# Substitutions in a minibinder against a halobacterial output domain-containing protein

The target was a halobacterial output domain-containing protein from Rhodobacterales, or possibly one domain of it.

Target sequence: MRLEPTPEGGFVIDAQDLGPLLGVDAAQVPDLMREGHLTRRFERGEGEDLGRFRLTFRYGTVTVRLVLTADGTVIEQSRILGAVPS

Starting binder: MKKKSKSSDGWEEIHYAMLPFFYVKNGKIRTYFAILPVPEGASEEEIERRFERVKEEFIKKNQ

Structure prediction before any mutation:
Amino acid sequence: MRLEPTPEGGFVIDAQDLGPLLGVDAAQVPDLMREGHLTRRFERGEGEDLGRFRLTFRYGTVTVRLVLTADGTVIEQSRILGAVPS
Amino acid sequence: MKKKSKSSDGWEEIHYAMLPFFYVKNGKIRTYFAILPVPEGASEEEIERRFERVKEEFIKKNQ
């Protein structure tokens, strides 16, 4: 999977890709974000991960984490199912 | 106090906006999200300008 990189150092992700990762229809994703049910975090790597980025999406009991190169290539993907301990 | 954002494993949190837009390709409407780094304290106007550039470049690449 690859996200389209942007000129300002961001990315574009297709709801058709994100929805299945979270176990929801792509059409639901905008509403889940607006309602606050889908949380997300955007991070940059340091040290050994310099030049890489990390996206974390969370909905219900699903946590999806993507590690990307600057060109948007997903080099690592994880999906955690179940309640995340504090 | 939760001063520390999560960089528990060598990752630093980025200030960002995540904004939807639509693009019609091959007669189909697709929803996309721009994940857009923004400087802390960026005005709404600056965020909108960056978002418009992202949309323009995306459409140009995908025509």

All structures and binding effects described here were predicted, and none was measured.

## The strand along target Phe11 and Ile13, and the N-terminal loop

In the first mutant, Ile35→Gln seemed to leave predicted affinity lower than that of the reference, meaning the best design so far (here, the starting binder). Binder Ile35 had rested against target Phe42 and Leu55. Gln kept the backbone hydrogen bond to target Phe11 but lost Leu55, and its polar amide probably suited this hydrophobic patch poorly.

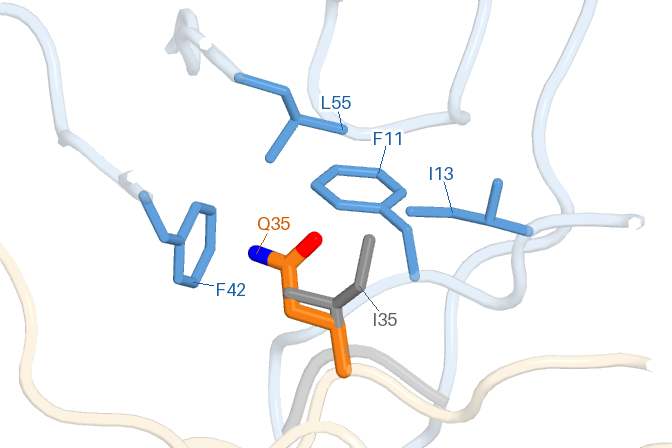
Ile35→Gln, with the old side chain in gray, the new one in orange, and target Phe11, Ile13, Phe42 and Leu55 in blue. Dashes in these pictures mark polar contacts in a single prediction; only those that persist from model to model count as bonds in the text.

Asp9→Tyr/Glu13→Arg/Pro37→Tyr was expected to leave affinity intact. The binder's loop lost salt bridges from Asp9 to target Arg54 and from Glu13 to target Arg41, while Tyr37 gave up proline's contacts with target Gly9, Gly10 and Phe42. The contacts did not explain why this cost so little. A tie did not replace the reference.

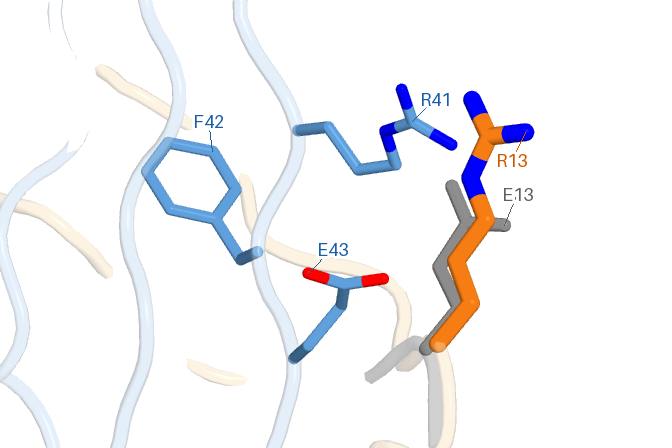
Glu13→Arg beside target Arg41, Phe42 and Glu43.

For Arg30→Phe/Phe33→Tyr/Leu36→His, the prediction was a binder likely looser than the reference. Along the binder's second strand, Phe30 could not keep the salt bridge to target Asp14, Tyr33 lost target Ala15 and Pro30, and position 36 stayed peripheral. The missing charge or a hydroxyl in a nonpolar patch could have been responsible.

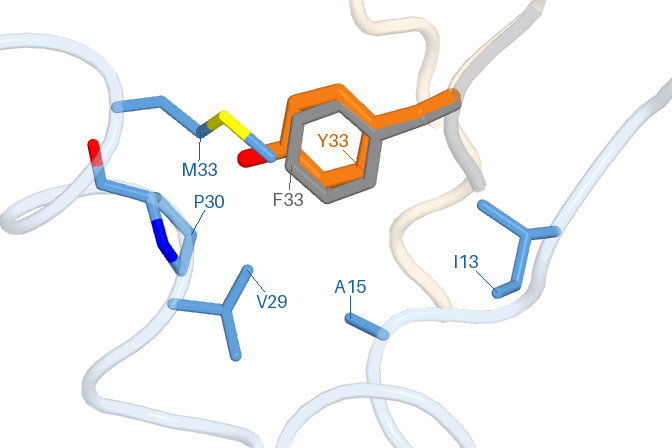
Phe33→Tyr among target Ile13, Ala15, Val29, Pro30 and Met33.

Trp11→Lys/Thr31→Val/Ile35→Leu appeared to leave modelled affinity lower. Binder Trp11 had covered a broad target surface, including Glu43 to Gly45 and Arg52 to Arg54. Lys paired with target Asp49 but covered far less and put a positive charge near target Arg54. That looked the likeliest cause, since binder Val31 kept threonine's contacts, although Leu35 also lost target Phe42.

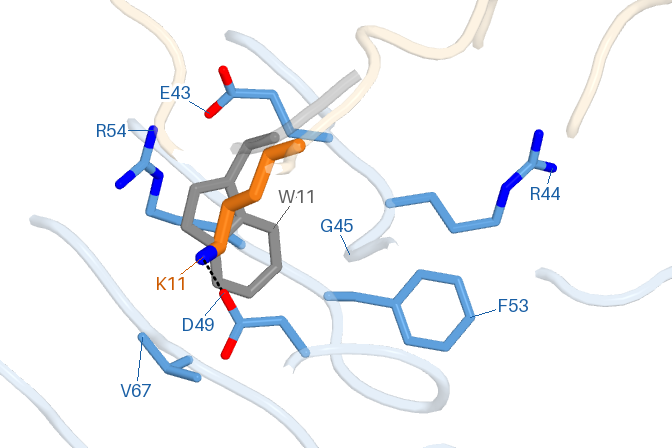
Trp11→Lys with target Glu43, Arg44, Gly45, Asp49, Phe53, Arg54 and Val67.

## The target edge from Arg40 to Glu46

Glu12→Ala/Ile14→Leu/His15→Phe was expected to preserve affinity. This stretch of the binder's loop kept its backbone hydrogen bonds to target Phe42 and Arg44, and position 15 made no lasting contact in either form. Ala12 lost a salt bridge to target Arg44 but also removed a negative charge near target Glu46, so the effects may have cancelled.

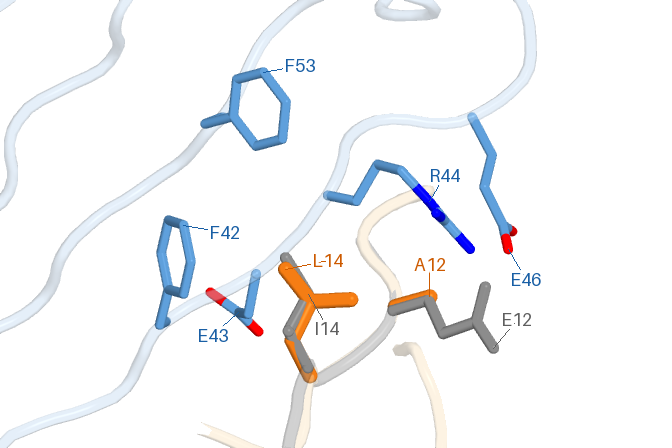
Ile14→Leu and Glu12→Ala along target Phe42, Glu43, Arg44, Glu46 and Phe53.

Ser5→Trp gave a binder predicted to be on par with the reference. Neither side chain engaged the target from this spot near the binder's N-terminus, so the large ring presumably had nothing to bury itself against.

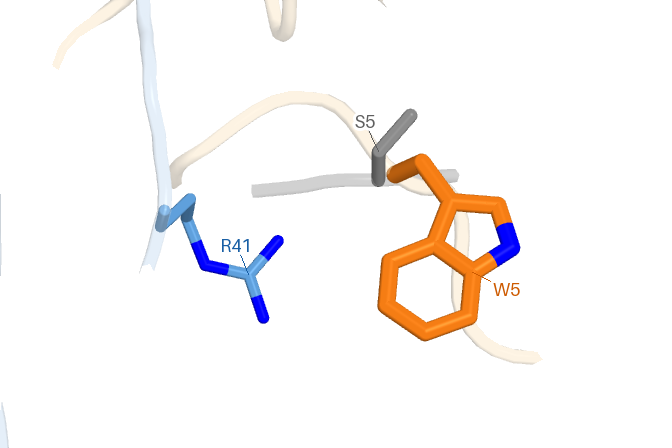
Ser5→Trp, shown with target Arg41.

Ile14→Leu alone seemed to leave computed affinity where it was. Both isomers lay against target Phe42, Glu43, Arg44 and Phe53, suggesting that this site was indifferent to where the side chain branched.

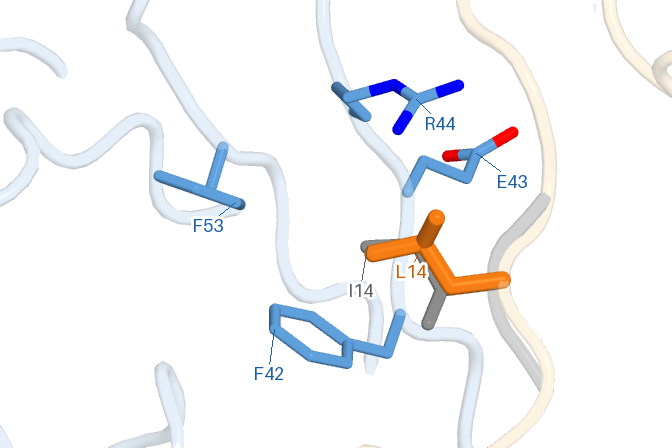
Ile14→Leu against target Phe42, Glu43, Arg44 and Phe53.

Glu12→Tyr/Glu13→Arg/Met18→Arg was expected to lower affinity sharply. Salt bridges to target Arg44 and Arg41 disappeared, and the new arginines sat near target Arg41 and Arg40. Position 18, on the binder's first strand, also lost its hydrophobic contact with target Phe57. New interactions, including a hydrogen bond from Tyr12 to target Glu46, did not compensate. Because Glu13→Arg and the loss of Glu12 had each been tolerated in other mutants, suspicion fell on Arg18 or on the accumulated positive charge.

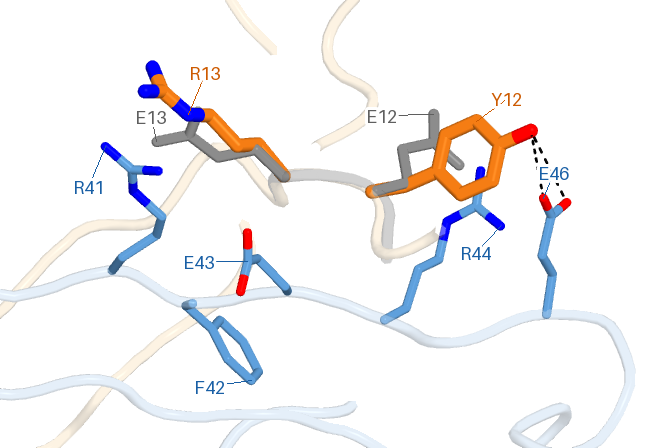
Glu12→Tyr and Glu13→Arg facing target Arg41, Phe42, Glu43, Arg44 and Glu46.

With Lys6→Tyr/Ser8→Leu/Tyr16→Val, the modelled binder was likely tighter than the reference. Binder Lys6 had made no stable contact, whereas Tyr6 leaned on target Glu46 and hydrogen bonded to it. Leu8 stayed free, but neighbouring Ser7 gained a hydrogen bond to target Arg54. Val16, a residue type that favors strands, still touched target Phe42 and bonded through its backbone to target Arg40. Either loop anchoring or strand preference could have helped. All three substitutions were carried forward in the new reference.

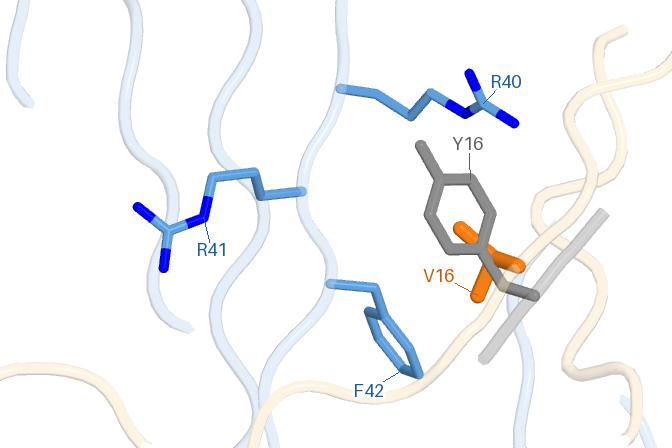
Tyr16→Val next to target Arg40, Arg41 and Phe42.

## Around target Arg54 and Asp14

Ser5→Trp on this new background appeared to leave predicted affinity unchanged. The position still had no steady partner on the target, even with binder Tyr6 anchored next door.

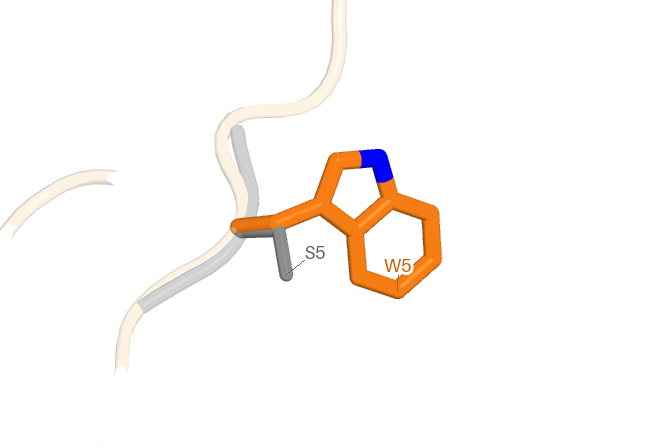
Ser5→Trp, with no target residue near enough to draw.

Asp9→His was expected to leave affinity intact. The binder's loop lost its salt bridge to target Arg54, along with the hydrogen bonds from Tyr6 and Ser7. Meanwhile binder Gly10 gained a backbone bond to target Glu46, and binder Arg50 paired with target Glu8, which may have balanced the losses.

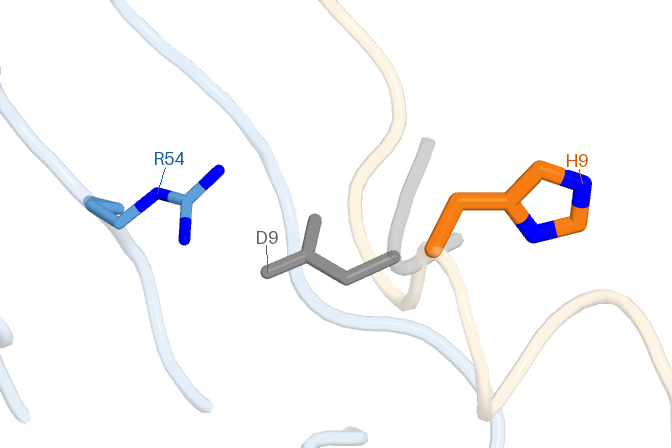
Asp9→His near target Arg54.

Tyr6→His/Ser7→Tyr/Arg30→Thr was computed to bind about as well as the reference. His6 only grazed target Glu46, Tyr7 lost the hydrogen bond to target Arg54, and Thr30 gave up the salt bridge to target Asp14. Binder Gly10 and Lys61 gained hydrogen bonds to the target backbone. The lost polar contacts thus looked replaceable, which made Arg30→Phe a weaker suspect in the earlier mutant.

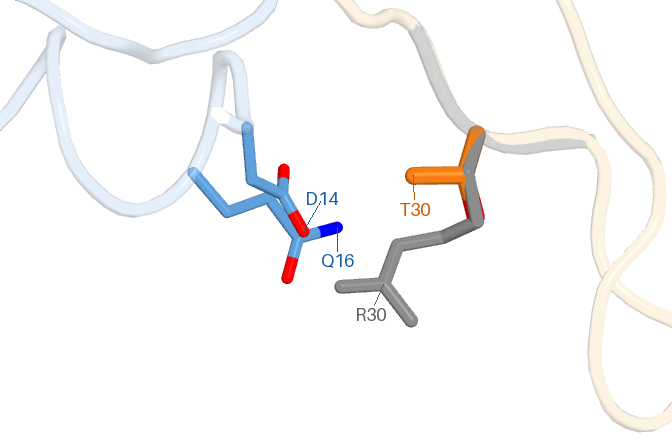
Arg30→Thr with target Asp14 and Gln16.

Trp11→Gln seemed to leave predicted affinity lower. Gln hydrogen bonded to target Glu43 but abandoned the rest of the surface that the indole had covered, and binder Tyr6 and Ser7 lost their partners too. Binder Leu8 settled against target Gly45, Asp49 and Phe53 without making up the difference. This single substitution suggested that the broad ring both buried surface and organized the loop.

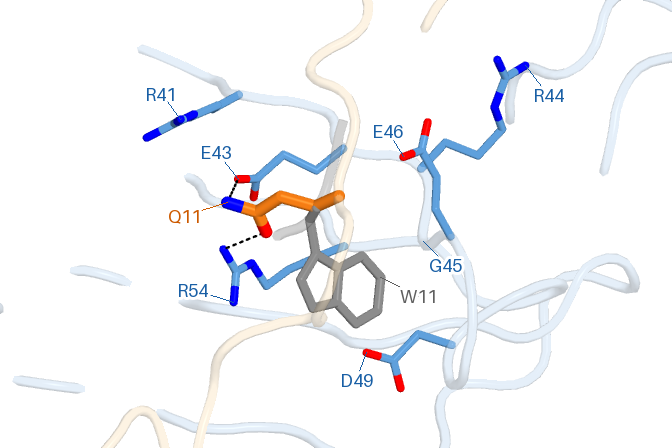
Trp11→Gln with target Arg41, Glu43, Arg44, Gly45, Glu46, Asp49 and Arg54.

Trp11→Glu/Glu12→Tyr/Arg30→His was expected to reduce affinity. Binder Glu11 found no stable partner despite the nearby target arginines, Tyr12 lost the salt bridge to target Arg44, and His30 held target Asp14 by a hydrogen bond instead of an ion pair. Loss of the indole was again the simplest explanation, though the other two may have contributed.

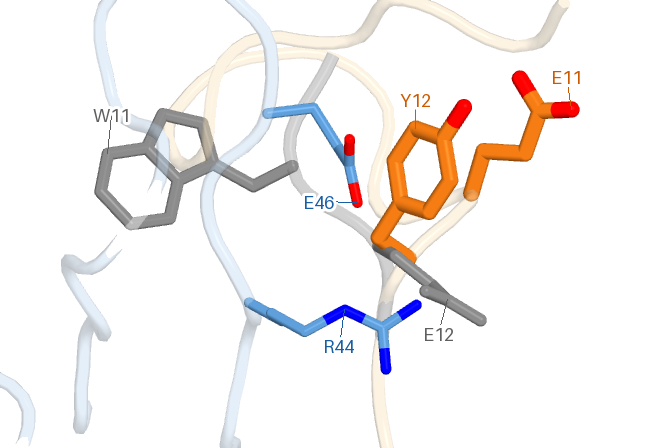
Trp11→Glu and Glu12→Tyr near target Arg44 and Glu46, with the old binder laid onto the new pose.

## The patch around target Ile13, Val29 and Met33

For Phe33→Ile, the prediction was a binder likely tighter than the reference. Ile kept the backbone hydrogen bond to target Ile13 and the contacts with target Val29 and Met33, and traded Ala15 and Pro30 for direct packing against Ile13. Binder Val16 also gained packing against target Arg40, and binder Met18 against target Leu38. A compact, β-branched side chain plausibly let the strands seat more closely, which would also fit the weaker prediction for the mutant carrying bulkier Tyr33. Ile33 was kept, and this mutant became the reference.

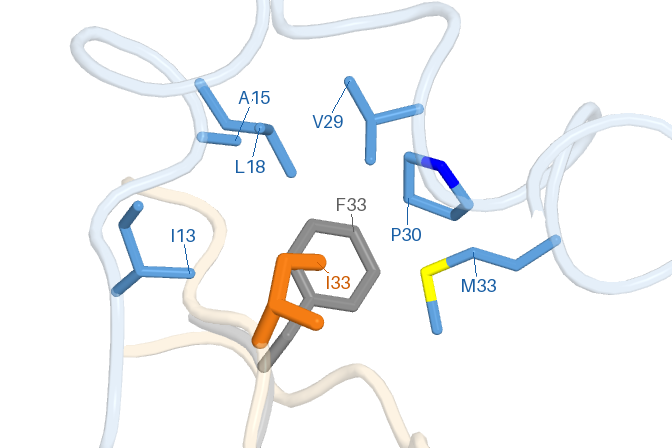
Phe33→Ile among target Ile13, Ala15, Leu18, Val29, Pro30 and Met33.

## The binder's helix and the interface rim

Ser5→Trp/Val54→Ile/Asn62→His appeared to leave modelled affinity lower. In the binder's helix, Ile54 touched target Thr6 as Val had, and His62 reached target Glu4, but Glu57 lost target Pro7. Trp5 remained unengaged. The larger residues may have nudged the helix, though the contacts offered no clear explanation.

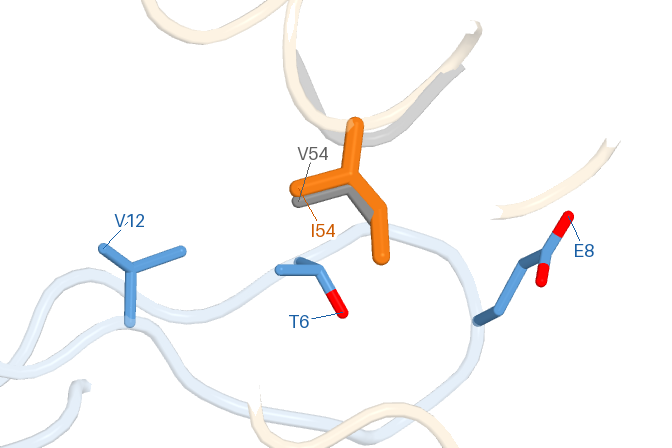
Val54→Ile beside target Thr6, Glu8 and Val12.

Ser5→Trp by itself was expected to leave affinity where it stood. No contacts changed, which pointed to one or both helix substitutions as the source of the previous mutant's predicted loss.

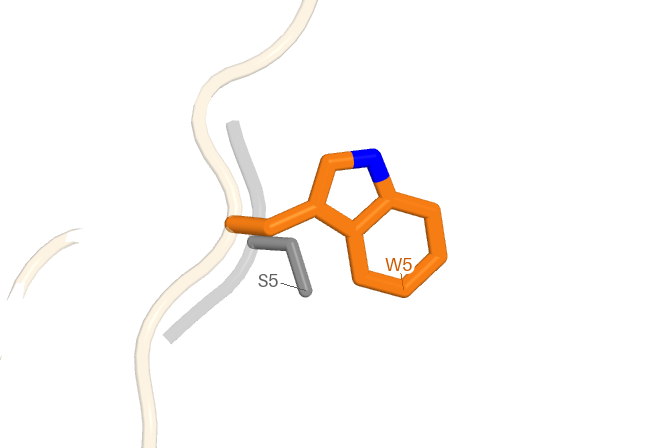
Ser5→Trp, with no target residue within drawing distance.

Ser5→Trp/Ser7→Asp/Tyr23→Met was predicted to be roughly level with the reference. Binder positions 5 and 23 had no stable target contact before or after. Asp7 lost serine's hydrogen bond to target Arg54 without forming a salt bridge, while binder Gly10 regained its backbone bond to target Glu46. Binder Glu57 again lost target Pro7, so that loss alone probably did not explain the helix mutant.

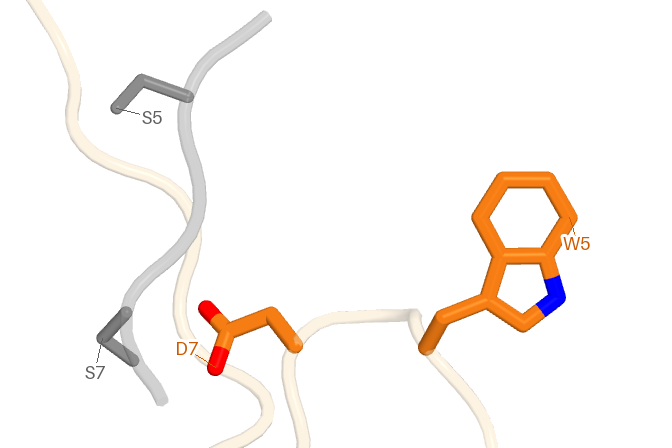
Ser7→Asp and Ser5→Trp, with the old binder laid onto the new pose and no target residue close enough to show.

## The whole interface

The best design overall carried Lys6→Tyr/Ser8→Leu/Tyr16→Val/Phe33→Ile. It was predicted to bind more tightly than the starting binder, and its interface was modelled with confidence.

Final binder: MKKKSYSLDGWEEIHVAMLPFFYVKNGKIRTYIAILPVPEGASEEEIERRFERVKEEFIKKNQ

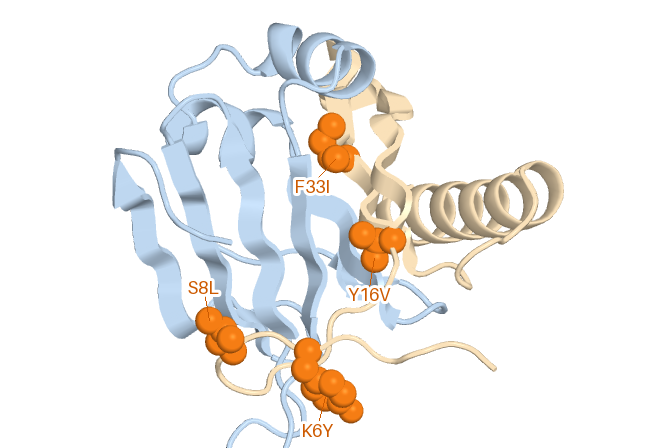
The final complex, with the target in pale blue, the binder in pale orange, and the side chains that differ from the start as orange spheres.

The predictions favored a binder that paired its backbone with two stretches of the target: binder positions 12 and 14 with target Arg44 and Phe42, and positions 31, 33 and 35 with target Ala15, Ile13 and Phe11. On that frame, the clearest preferences were for a broad aromatic Trp at 11, a compact aliphatic Ile at 33, and hydrophobic Ile at 35. Position 14 accepted Ile or Leu. Support for Tyr6, Leu8, Val16 and a nonpolar Met18 came only from combined substitutions.

The predictions argued against polar or charged residues at binder position 11, a polar amide at 35, and several added positive charges facing target Arg40, Arg41 and Arg44. Less certainly, they disfavored Tyr at 33 and enlarging helix positions 54 and 62 together. The salt bridges from binder positions 9, 12, 13 and 30 each looked dispensable in at least one mutant, and extra bulk at position 5 brought no predicted gain.